A small binder for a universal stress protein from Pseudomonadota

The most distinctive feature of this site is a lone glutamate beside a run of leucines and alanines on one helix: a negative charge at the edge of a greasy patch. The target is a universal stress protein from Pseudomonadota, and the binder is a small helical protein of 92 residues. Every structure and every outcome below is computed, not measured, so whether any of these designs really binds is unknown.

Target sequence: MFQNILVAVDGSPHAHRAATVAAAIADKFGAPLTILYVMPRLGSADTPAELTELGRTEHVSLTEADLLRNAAQSVVDAAKDAVTQFGLHNVTTMIDHGDAAERIIACCKRHDIDLIVMGRRGLGDLAGLLMGSVSQKISHLAPCPCLTVPVP

Starting binder sequence: SAVEEFIKDVKRYRKRYNEMLQDDGFDEDEVSRYLRKQVRRLRKELKNFSDEELEEVEKRLEKMLKEEYNGLLTHAILIIVKRILRIRRRRQ

Predicted starting complex, target first:
């Protein structure tokens, strides 16, 4: 029985479908659901002077890095909203930074995740591709079962 | 139209970003620099749009978030459009 479920999202429609599938499974097992988005590291040295001035004019200092961090929050919030329509009440969102496969596996070990759910690209979307490199690495290296949700 | 060209650019940059993420051994610093560069470029273009053009972009991006592959870039650009419109409305 699955007792701790993670879904990896990126704001795409197939990530949202994966979140919906994960939510259905979590609901049936009465398990908490963790929604994880891994973004690239943005670094602290990336604040151009002209963009800093624009942010200060609005009384909010917003660099491109700040905008991208806010966008990451929107990614996980959108996924959470998509699954709360199914009546789940134990959903946690998380944002991590770095290599997606490494951070997803690390999250699974740290939080005792026993099912990973993620999206999978269909063959017709990209010639010769059956699975994204992130989901391929996870299917081989994860410490628990991995479920990939295809595009219909 | 200027809006249509802008939306095409957003989709093109989004596709490139996603391709960079799928490459084995991708460089996080290069991906980060690419994203920040495109956000800066698109922000400059948006400043020259009329309120009507910005409202159309907002509607198109919101539709994209519901119907198409969308990720970090689309959300970032929508945040920018809403901020520009908010600022302009306060100065009226």
């Amino acid at each position: 029985m699955f007792q701790n479920i993670l879904v990896a999202v990126d704001g795409s429609p197939h990530a949202h479908r994966a979140a919906t599938v994960a939510a259905a499974i979590a609901d049936k097992f009465g398990a908490p659901l963790t929604i994880l988005y891994v973004m690239p590291r943005l670094g602290s040295a990336d604040t151009p002077a002209e963009l800093t001035e624009l942010g200060r004019t609005e009384h909010v200092s917003l660099t491109e890095a700040d905008l991208l961090r806010n966008a990451a929050q929107s990614v996980v919030d959108a996924a959470k909203d998509a699954v709360t329509q199914f009546g789940l009440h134990n959903v946690t969102t998380m944002i991590d930074h770095g290599d997606a496969a490494e951070r997803i596996i690390a999250c699974c070990k740290r939080h005792d995740i026993d099912l990973i759910v993620m999206g999978r690209r269909g063959l017709g979307d990209l010639a010769g591709l059956l699975m994204g490199s992130v989901s391929q690495k996870i299917s081989h290296l994860a410490p628990c079962p991995c479920l990939t949700v295809p595009v219909p | 139209s200027a809006v249509e060209e802008f939306i095409k650019d957003v989709k093109r940059y989004r596709k490139r970003y996603n391709e960079m993420l799928q490459d084995d051994g991708f460089d996080e610093d290069e991906v980060s620099r690419y994203l920040r560069k495109q956000v800066r470029r698109l922000r400059k273009e948006l400043k020259n749009f009329s309120d009507e053009e910005l409202e159309e972009v907002e509607k198109r991006l919101e539709k994209m978030l519901k119907e198409e592959y969308n990720g970090l870039l689309t959300h970032a650009i929508l945040i920018i459009v809403k901020r520009i419109l908010r600022i302009r409305r306060r100065r009226q």

The glutamate is Glu64 of the target, and its greasy neighbors are Ala65, Leu67, Leu68, Ala71 and Ala72. In the starting model, binder helix 2 lies along this region, with Arg40 forming a salt bridge to Glu64 and Leu35 resting on Leu68. Binder helix 4 covers the alanines through Leu72, His75 and Ile79. Around the edge are target loops containing Arg41, Gly98, Asp99 and Leu123. Each variant below is compared with the best design so far, which at first is the starting design.

Q: What happens with Leu35 to Met, Asn70 to Leu and Ala76 to Val together? Leu35, on helix 2, sits against target Leu68. Asn70, in the loop before helix 4, shares a backbone-to-backbone hydrogen bond with target Ser12. Ala76, on helix 4, only grazes Leu67, Leu68 and Ala71.

A: The combination is predicted to be severely damaging, and the starting design stays in place. The model finds no dependable placement for this binder, so no new contacts can be read. Added bulk at 70 and 76 may crowd the interface, but the three mutations cannot be separated.

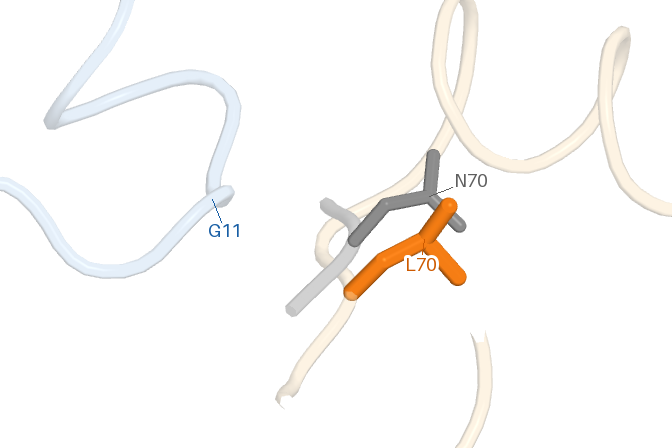
Close-up of the binder mutation Asn70 to Leu near target Gly11, with the old side chain gray, the new one orange and the target's residues blue. In every panel, a dashed line is a polar contact in that particular model; the text counts only contacts that most of the models share.

Q: What if Tyr17 becomes Phe, Asp24 becomes Arg, Glu28 becomes Lys and Arg83 becomes Lys? Glu28, on helix 2, forms a salt bridge with target Arg41, rests on Gly98 and hydrogen-bonds to the backbone of Asp99. The others touch the target only lightly: Tyr17 at Tyr37 and Pro40, Asp24 at Ser133, Arg83 at Val60.

A: Predicted binding is greatly reduced, and the variant is dropped. Again the binder has no trustworthy position in the model. One plausible factor is Lys28, which would bring a positive charge toward the positive Arg41, though the other three mutations may share the blame.

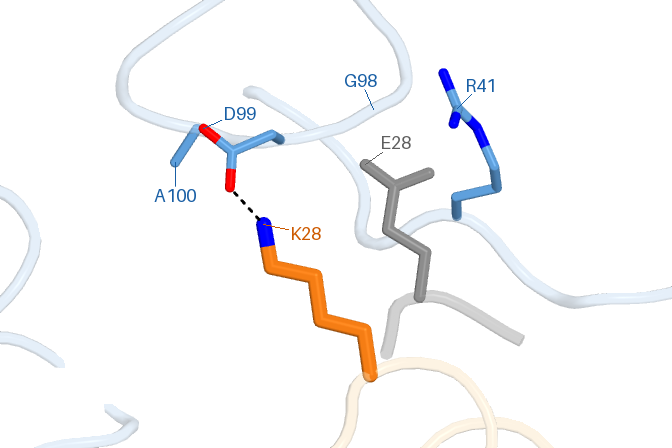
Close-up of the binder mutation Glu28 to Lys, with target residues Arg41, Gly98, Asp99 and Ala100.

Q: What does Ser32 to Gly do on its own? Ser32 is on helix 2, where its side chain hydrogen-bonds to the backbone of target Arg41.

A: This mutation is computed to be favorable, and it is carried forward in the new best design so far. Gly32 has only slight contact with Pro40, Arg41 and Leu42. Elsewhere, binder Asn18 now rests on target Leu123, while Glu28 comes near Asp99, which has the same charge. The smaller residue may let the binder settle better, but the contacts do not fully explain a gain that costs a hydrogen bond.

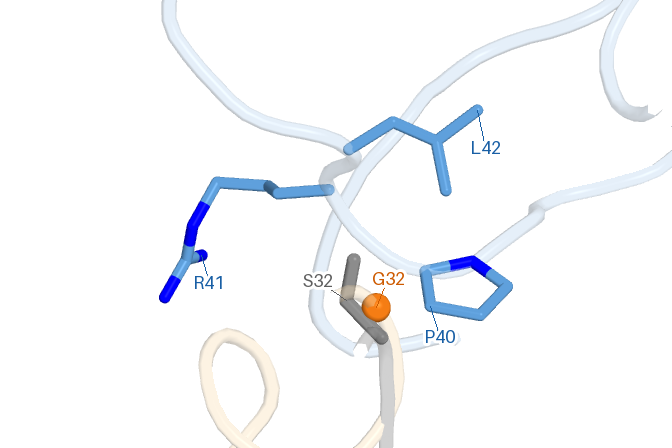
Close-up of the binder mutation Ser32 to Gly, with target residues Pro40, Arg41 and Leu42.

Q: How does the design respond to Asp23 to Glu, Leu35 to His and Ala76 to Phe? Asp23 lies in the loop after helix 1 and has no steady contact with the target. Leu35 rests on target Leu68, and Ala76 lightly touches Leu67, Leu68 and Ala71.

A: Badly, by prediction: the set is computed to be highly unfavorable and is not kept. No reliable pose emerges. His35 would put a polar ring where a greasy side chain met Leu68, a likely but unproven contributor, since Phe76 is also a large change.

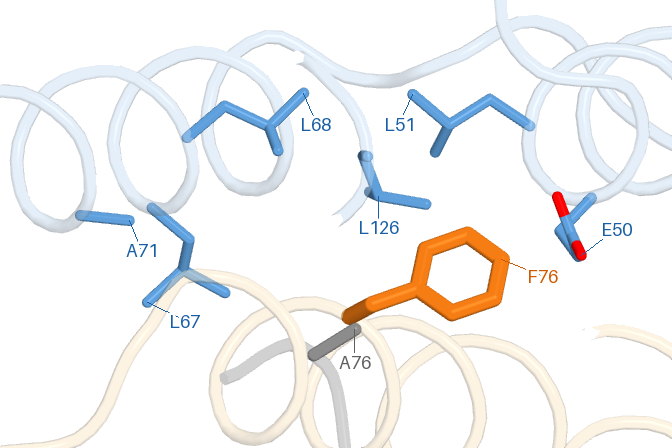
Close-up of the binder mutation Ala76 to Phe, with target residues Glu50, Leu51, Leu67, Leu68, Ala71 and Leu126.

Q: Can position 32 carry a large side chain, with Gly32 to Tyr? The glycine only brushes target Pro40, Arg41 and Leu42.

A: Predicted binding is reduced, so Gly32 stays. Tyr32 does gain contacts, with a hydrogen bond to the backbone of Leu42 and packing on Leu42 and Leu68. But the whole pose shifts: Asn18 leaves Leu123, Arg36 loses its hydrogen bond to the backbone of Leu42, and Val39 loses Leu68. The bulk of the tyrosine probably pushes the helix out of its earlier position.

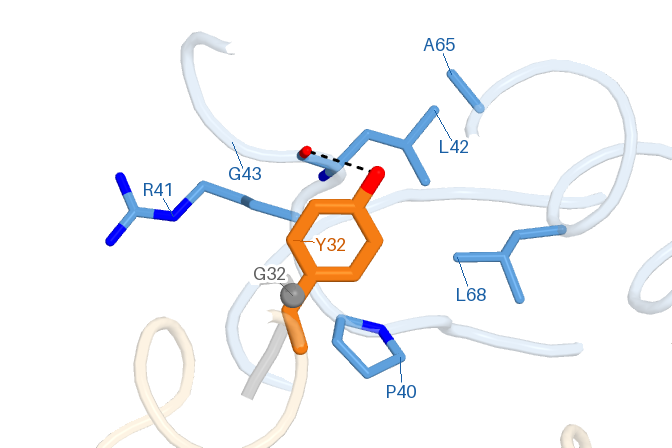
Close-up of the binder mutation Gly32 to Tyr, with target residues Pro40, Arg41, Leu42, Gly43, Ala65 and Leu68.

Q: Is Tyr69 to Lys acceptable? Tyr69 is in the loop before helix 4 and makes only light contact with target Gly11 and Leu123.

A: It is predicted to be severely damaging, and Tyr69 is retained. Lys69 has no steady contact with the target, and the binder's pose moves. Since the tyrosine was touching so little, its lost contacts alone do not explain so large a drop.

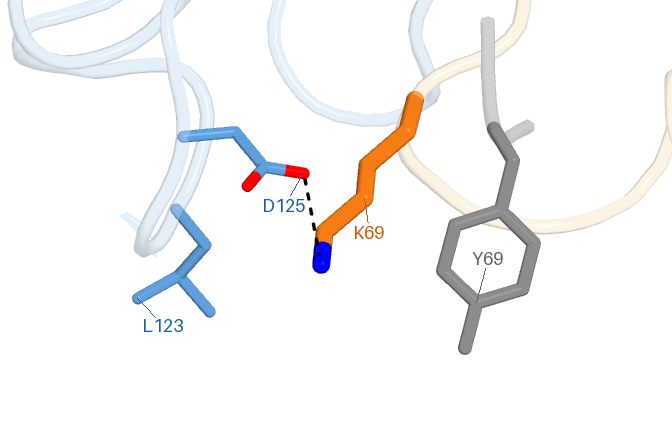
Close-up of the binder mutation Tyr69 to Lys, with target residues Leu123 and Asp125.

Q: What follows from Gly32 to Asn, Val39 to Tyr, Arg40 to Lys and Arg43 to His, all on helix 2? Gly32 skims Pro40, Arg41 and Leu42. Val39 packs against target Glu64 and Leu68, and Arg40 forms a salt bridge with Glu64. Arg43 rests on Leu67 and hydrogen-bonds to the backbone of Leu62.

A: A large loss in predicted binding follows, and none of the four is kept. The model cannot place the binder with any confidence. A much larger side chain at 39 might crowd the contact with Leu68, but any of the mutations could be responsible.

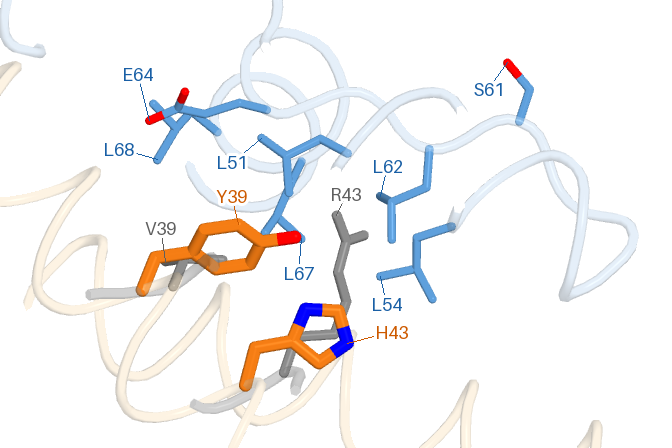
Close-up of the binder mutations Val39 to Tyr and Arg43 to His, with target residues Leu51, Leu54, Ser61, Leu62, Glu64, Leu67 and Leu68.

Q: Does Asn18 to Asp matter? Asn18, on helix 1, rests on target Leu123.

A: Predicted binding is essentially unchanged, and the best design so far keeps its asparagine. Asp18 no longer holds steady contact with the target. Asparagine and aspartate are similar in size and both polar, which may be why the swap is tolerated.

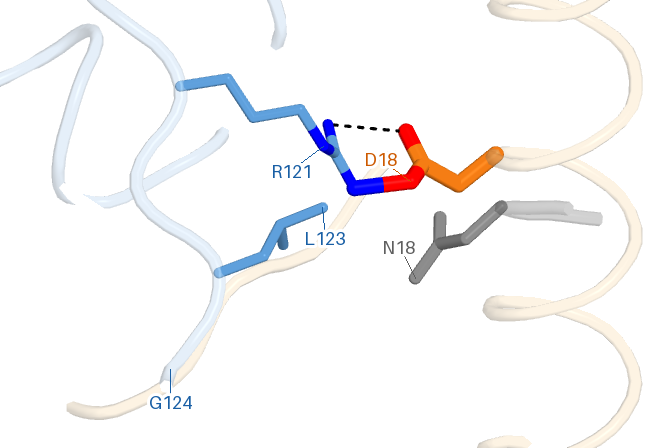
Close-up of the binder mutation Asn18 to Asp, with target residues Arg121, Leu123 and Gly124.

Q: What comes of Gln22 to Ala, Arg36 to Ile, Tyr69 to Gly and Gly71 to Leu? Gln22, on helix 1, packs on target Gly124 and hydrogen-bonds to its backbone. Arg36, on helix 2, packs on Glu64 and hydrogen-bonds to the backbone of Leu42. In the loop, Tyr69 grazes Gly11 and Leu123, and Gly71 grazes Val75.

A: Together they are predicted to be advantageous, and all four are carried forward. Ala22 still packs on Gly124, Ile36 reaches Glu64, Ala65 and Leu68, Gly69 barely meets Gly11, and Leu71 covers Gly11 and Leu123. Asn70 also gains contact with Ala78. Greasy side chains now meet greasy target residues at 36 and 71, a probable benefit, though no single mutation can claim it.

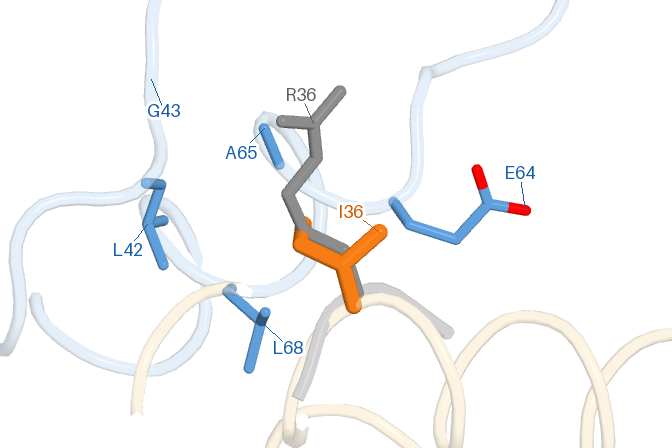
Close-up of the binder mutation Arg36 to Ile, with target residues Leu42, Gly43, Glu64, Ala65 and Leu68.

Q: How do Asp27 to Ser, Val31 to Ile, Leu72 to Ala and His75 to Thr fare? Asp27, in a loop, has no steady contact. Val31, on helix 2, packs on target Pro40. On helix 4, Leu72 covers Leu68, Ala71 and Ala72, and His75 meets Ala71 and Ser74.

A: The set is computed to be strongly unfavorable and is discarded, with no credible pose to examine. Cutting Leu72 down to alanine would remove much of a greasy contact, a reasonable suspect that this combination cannot confirm.

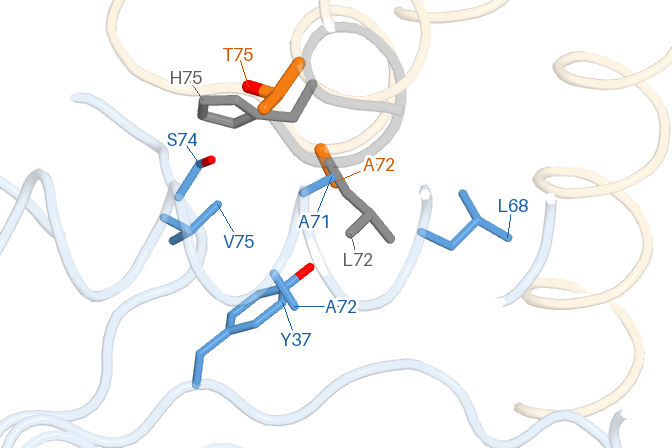
Close-up of the binder mutations Leu72 to Ala and His75 to Thr, with target residues Tyr37, Leu68, Ala71, Ala72, Ser74 and Val75.

Q: And Val31 to Ile with His75 to Ala and Ile80 to Leu? Val31 packs on target Pro40, His75 on Ala71 and Ser74, and Ile80, on helix 4, on Leu67.

A: This trio is predicted to be tolerated, with no clear change, and is not adopted. Ile31 still meets Pro40, Leu80 still meets Leu67, and Ala75 keeps Ala71 but not Ser74. Asn70 gains a hydrogen bond to the backbone of Ser74 and contact with Val75, Ala76 gains Leu67, and Arg43 loses Leu67. Swapping one greasy side chain for another at 31 and 80 probably preserves most of the fit.

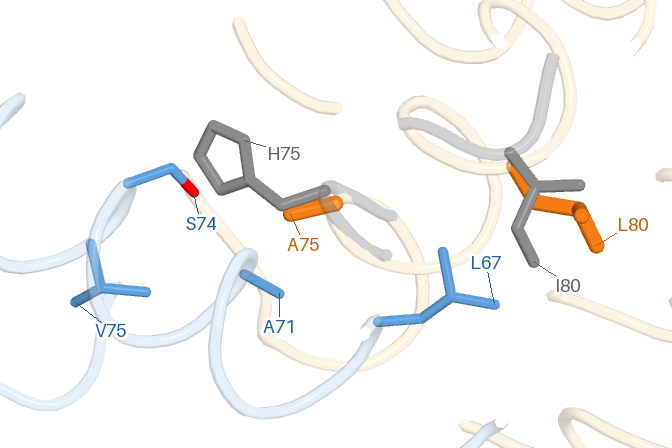
Close-up of the binder mutations His75 to Ala and Ile80 to Leu, with target residues Leu67, Ala71, Ser74 and Val75.

Q: Would an aromatic ring help at position 18, with Asn18 to Tyr? The asparagine packs on target Leu123.

A: Predicted binding is reduced, and Asn18 remains. Tyr18 only skims Asp10, Arg121 and Leu126. His75 gains a hydrogen bond to Ser74, and Asn70 one to the backbone of Ser74, but Ala22 loses Gly124, Arg43 loses Leu67, and Leu71 trades Leu123 for Ser12. The larger ring likely fits poorly here and disturbs its neighbors.

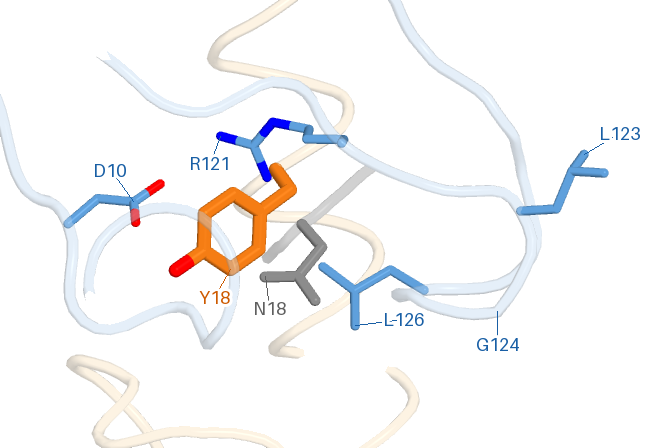
Close-up of the binder mutation Asn18 to Tyr, with target residues Asp10, Arg121, Leu123, Gly124 and Leu126.

Q: Does a polar side chain do more at position 22, with Ala22 to Asn? The alanine, on helix 1, packs on target Gly124.

A: The mutation is predicted to be tolerated, leaving binding about level, so Ala22 stays. Asn22 keeps the packing and adds hydrogen bonds to Ser133 and to the backbone of Leu123 and Gly124. Polar groups give up water to make such bonds, which may cancel their value.

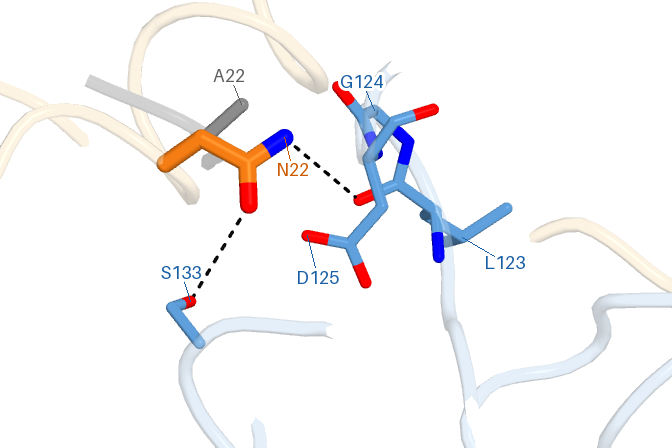
Close-up of the binder mutation Ala22 to Asn, with target residues Leu123, Gly124, Asp125 and Ser133.

Q: What about Glu28 to Trp, Glu68 to Asp, Ile80 to Val and Arg91 to Leu? Glu28 packs on target Gly98 and Asp99, close to the like charge of Asp99. Glu68, on helix 3, grazes Pro13, Ile80 packs on Leu67, and Arg91, late in helix 4, grazes His59.

A: Predicted binding is reduced, and the four are set aside. Trp28 keeps Asp99 but loses Gly98, Asp68 still grazes Pro13, Val80 still meets Leu67, and Leu91 has no steady contact. Ala76 gains Leu67 and Leu68 and Ile79 gains Leu67, while Asn70 loses Ala78. The contacts do not show which mutation costs the most.

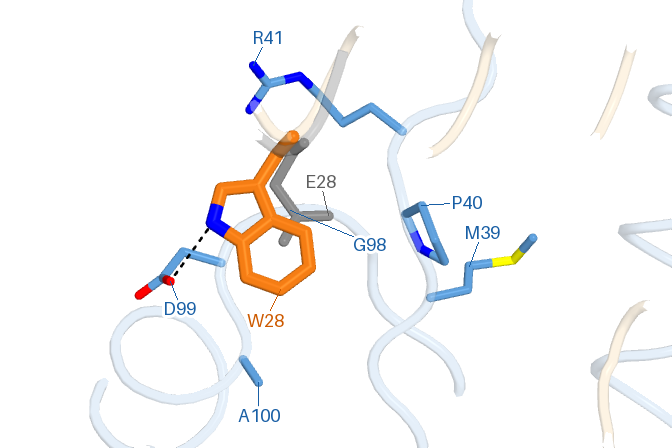
Close-up of the binder mutation Glu28 to Trp, with target residues Met39, Pro40, Arg41, Gly98, Asp99 and Ala100.

Q: Is a greasy side chain better at position 18, with Asn18 to Leu? The asparagine still rests on target Leu123.

A: It is computed to be unfavorable, and Asn18 is kept. Leu18 finds no steady contact with the target. Ile36 exchanges Glu64 for Leu42, Asn70 exchanges Ala78 for Gly11, and Ala22 loses Gly124. A greasy side chain without a steady partner is probably left partly exposed to water.

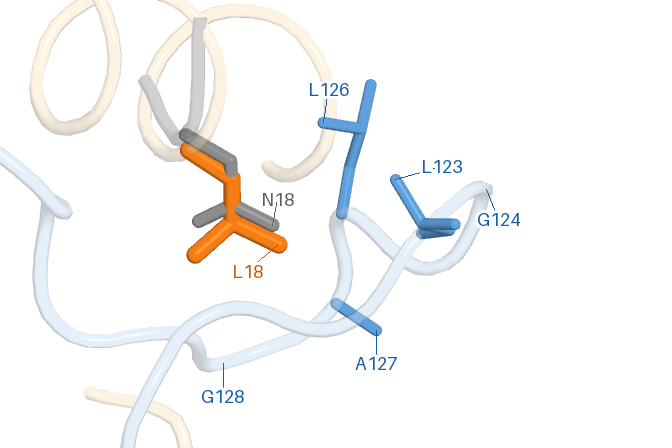
Close-up of the binder mutation Asn18 to Leu, with target residues Leu123, Gly124, Leu126, Ala127 and Gly128.

Q: What is the effect of Lys11 to Arg, Glu28 to Asp and Asn70 to His? Lys11, on helix 1, has no steady contact. Glu28 packs on target Gly98 and Asp99, near the latter's like charge. Asn70 shares a backbone-to-backbone hydrogen bond with Gly11 and packs on Ala78.

A: The trio is predicted to be advantageous, and all three mutations are carried forward. Arg11 still touches nothing steadily. Asp28 packs on Pro40, Arg41 and Gly98 and hydrogen-bonds to the backbone of Arg41. His70 keeps its backbone bond and Ala78, and adds His16. The shorter acid at 28 may ease the repulsion from Asp99, but the gain belongs to the group.

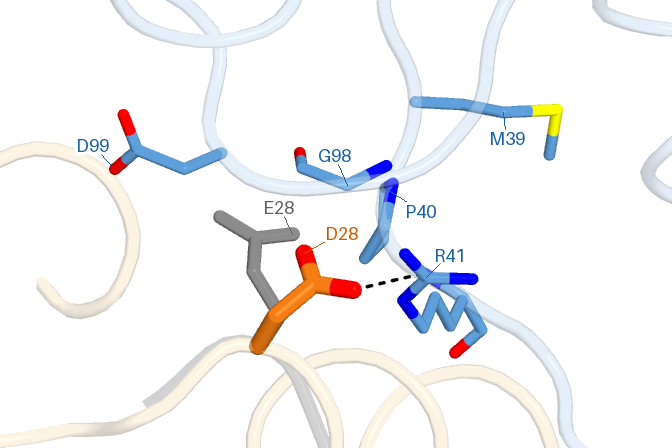
Close-up of the binder mutation Glu28 to Asp, with target residues Met39, Pro40, Arg41, Gly98 and Asp99.

That last variant is the overall best, predicted to be far better than the starting design. It carries Lys11 to Arg, Gln22 to Ala, Glu28 to Asp, Ser32 to Gly, Arg36 to Ile, Tyr69 to Gly, Asn70 to His and Gly71 to Leu. Its modelled interface is confident, and includes salt bridges from Arg40 and Arg43 to Glu64 and from Asp24 to Lys137.

Final binder sequence: SAVEEFIKDVRRYRKRYNEMLADDGFDDDEVGRYLIKQVRRLRKELKNFSDEELEEVEKRLEKMLKEEGHLLLTHAILIIVKRILRIRRRRQ

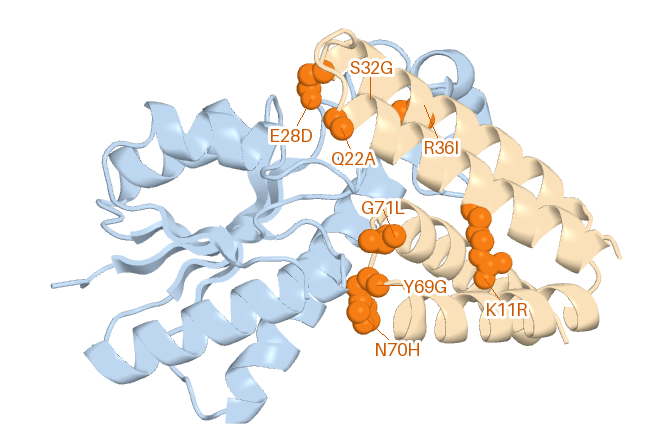
The whole final complex, with the target pale blue, the binder pale orange and the side chains that differ from the start shown as orange spheres.

Q: What does this target want from a binder?

A: The predictions favor a greasy core with charges placed around it. Binder positions 35, 36, 39 and 72 call for nonpolar side chains against Leu68 and its neighbors, as do 79 over Ala71 and 80 over Leu67. Position 31 suits Val against Pro40, and Ile appears acceptable there. Arginines at 40 and 43 match the negative Glu64.

Near Arg41 and Asp99, a short acid at 28 looks best, while Lys and Trp appear only in losing combinations. Position 32 favors glycine: tyrosine alone is predicted to be worse. Position 18 favors a small polar residue, since Asp is tolerated but Tyr and Leu are not. Position 22 accepts either Ala or Asn. In the loop, lysine at 69 is best avoided, whereas Gly69, His70 and Leu71 all belong to the best design, with their separate shares unknown.

The main things to avoid are bulk where helix 2 runs close to the target, greasy side chains with no steady partner, and trust in hydrogen bonds for their own sake: in these predictions, losing one can accompany a gain, and adding several can change nothing.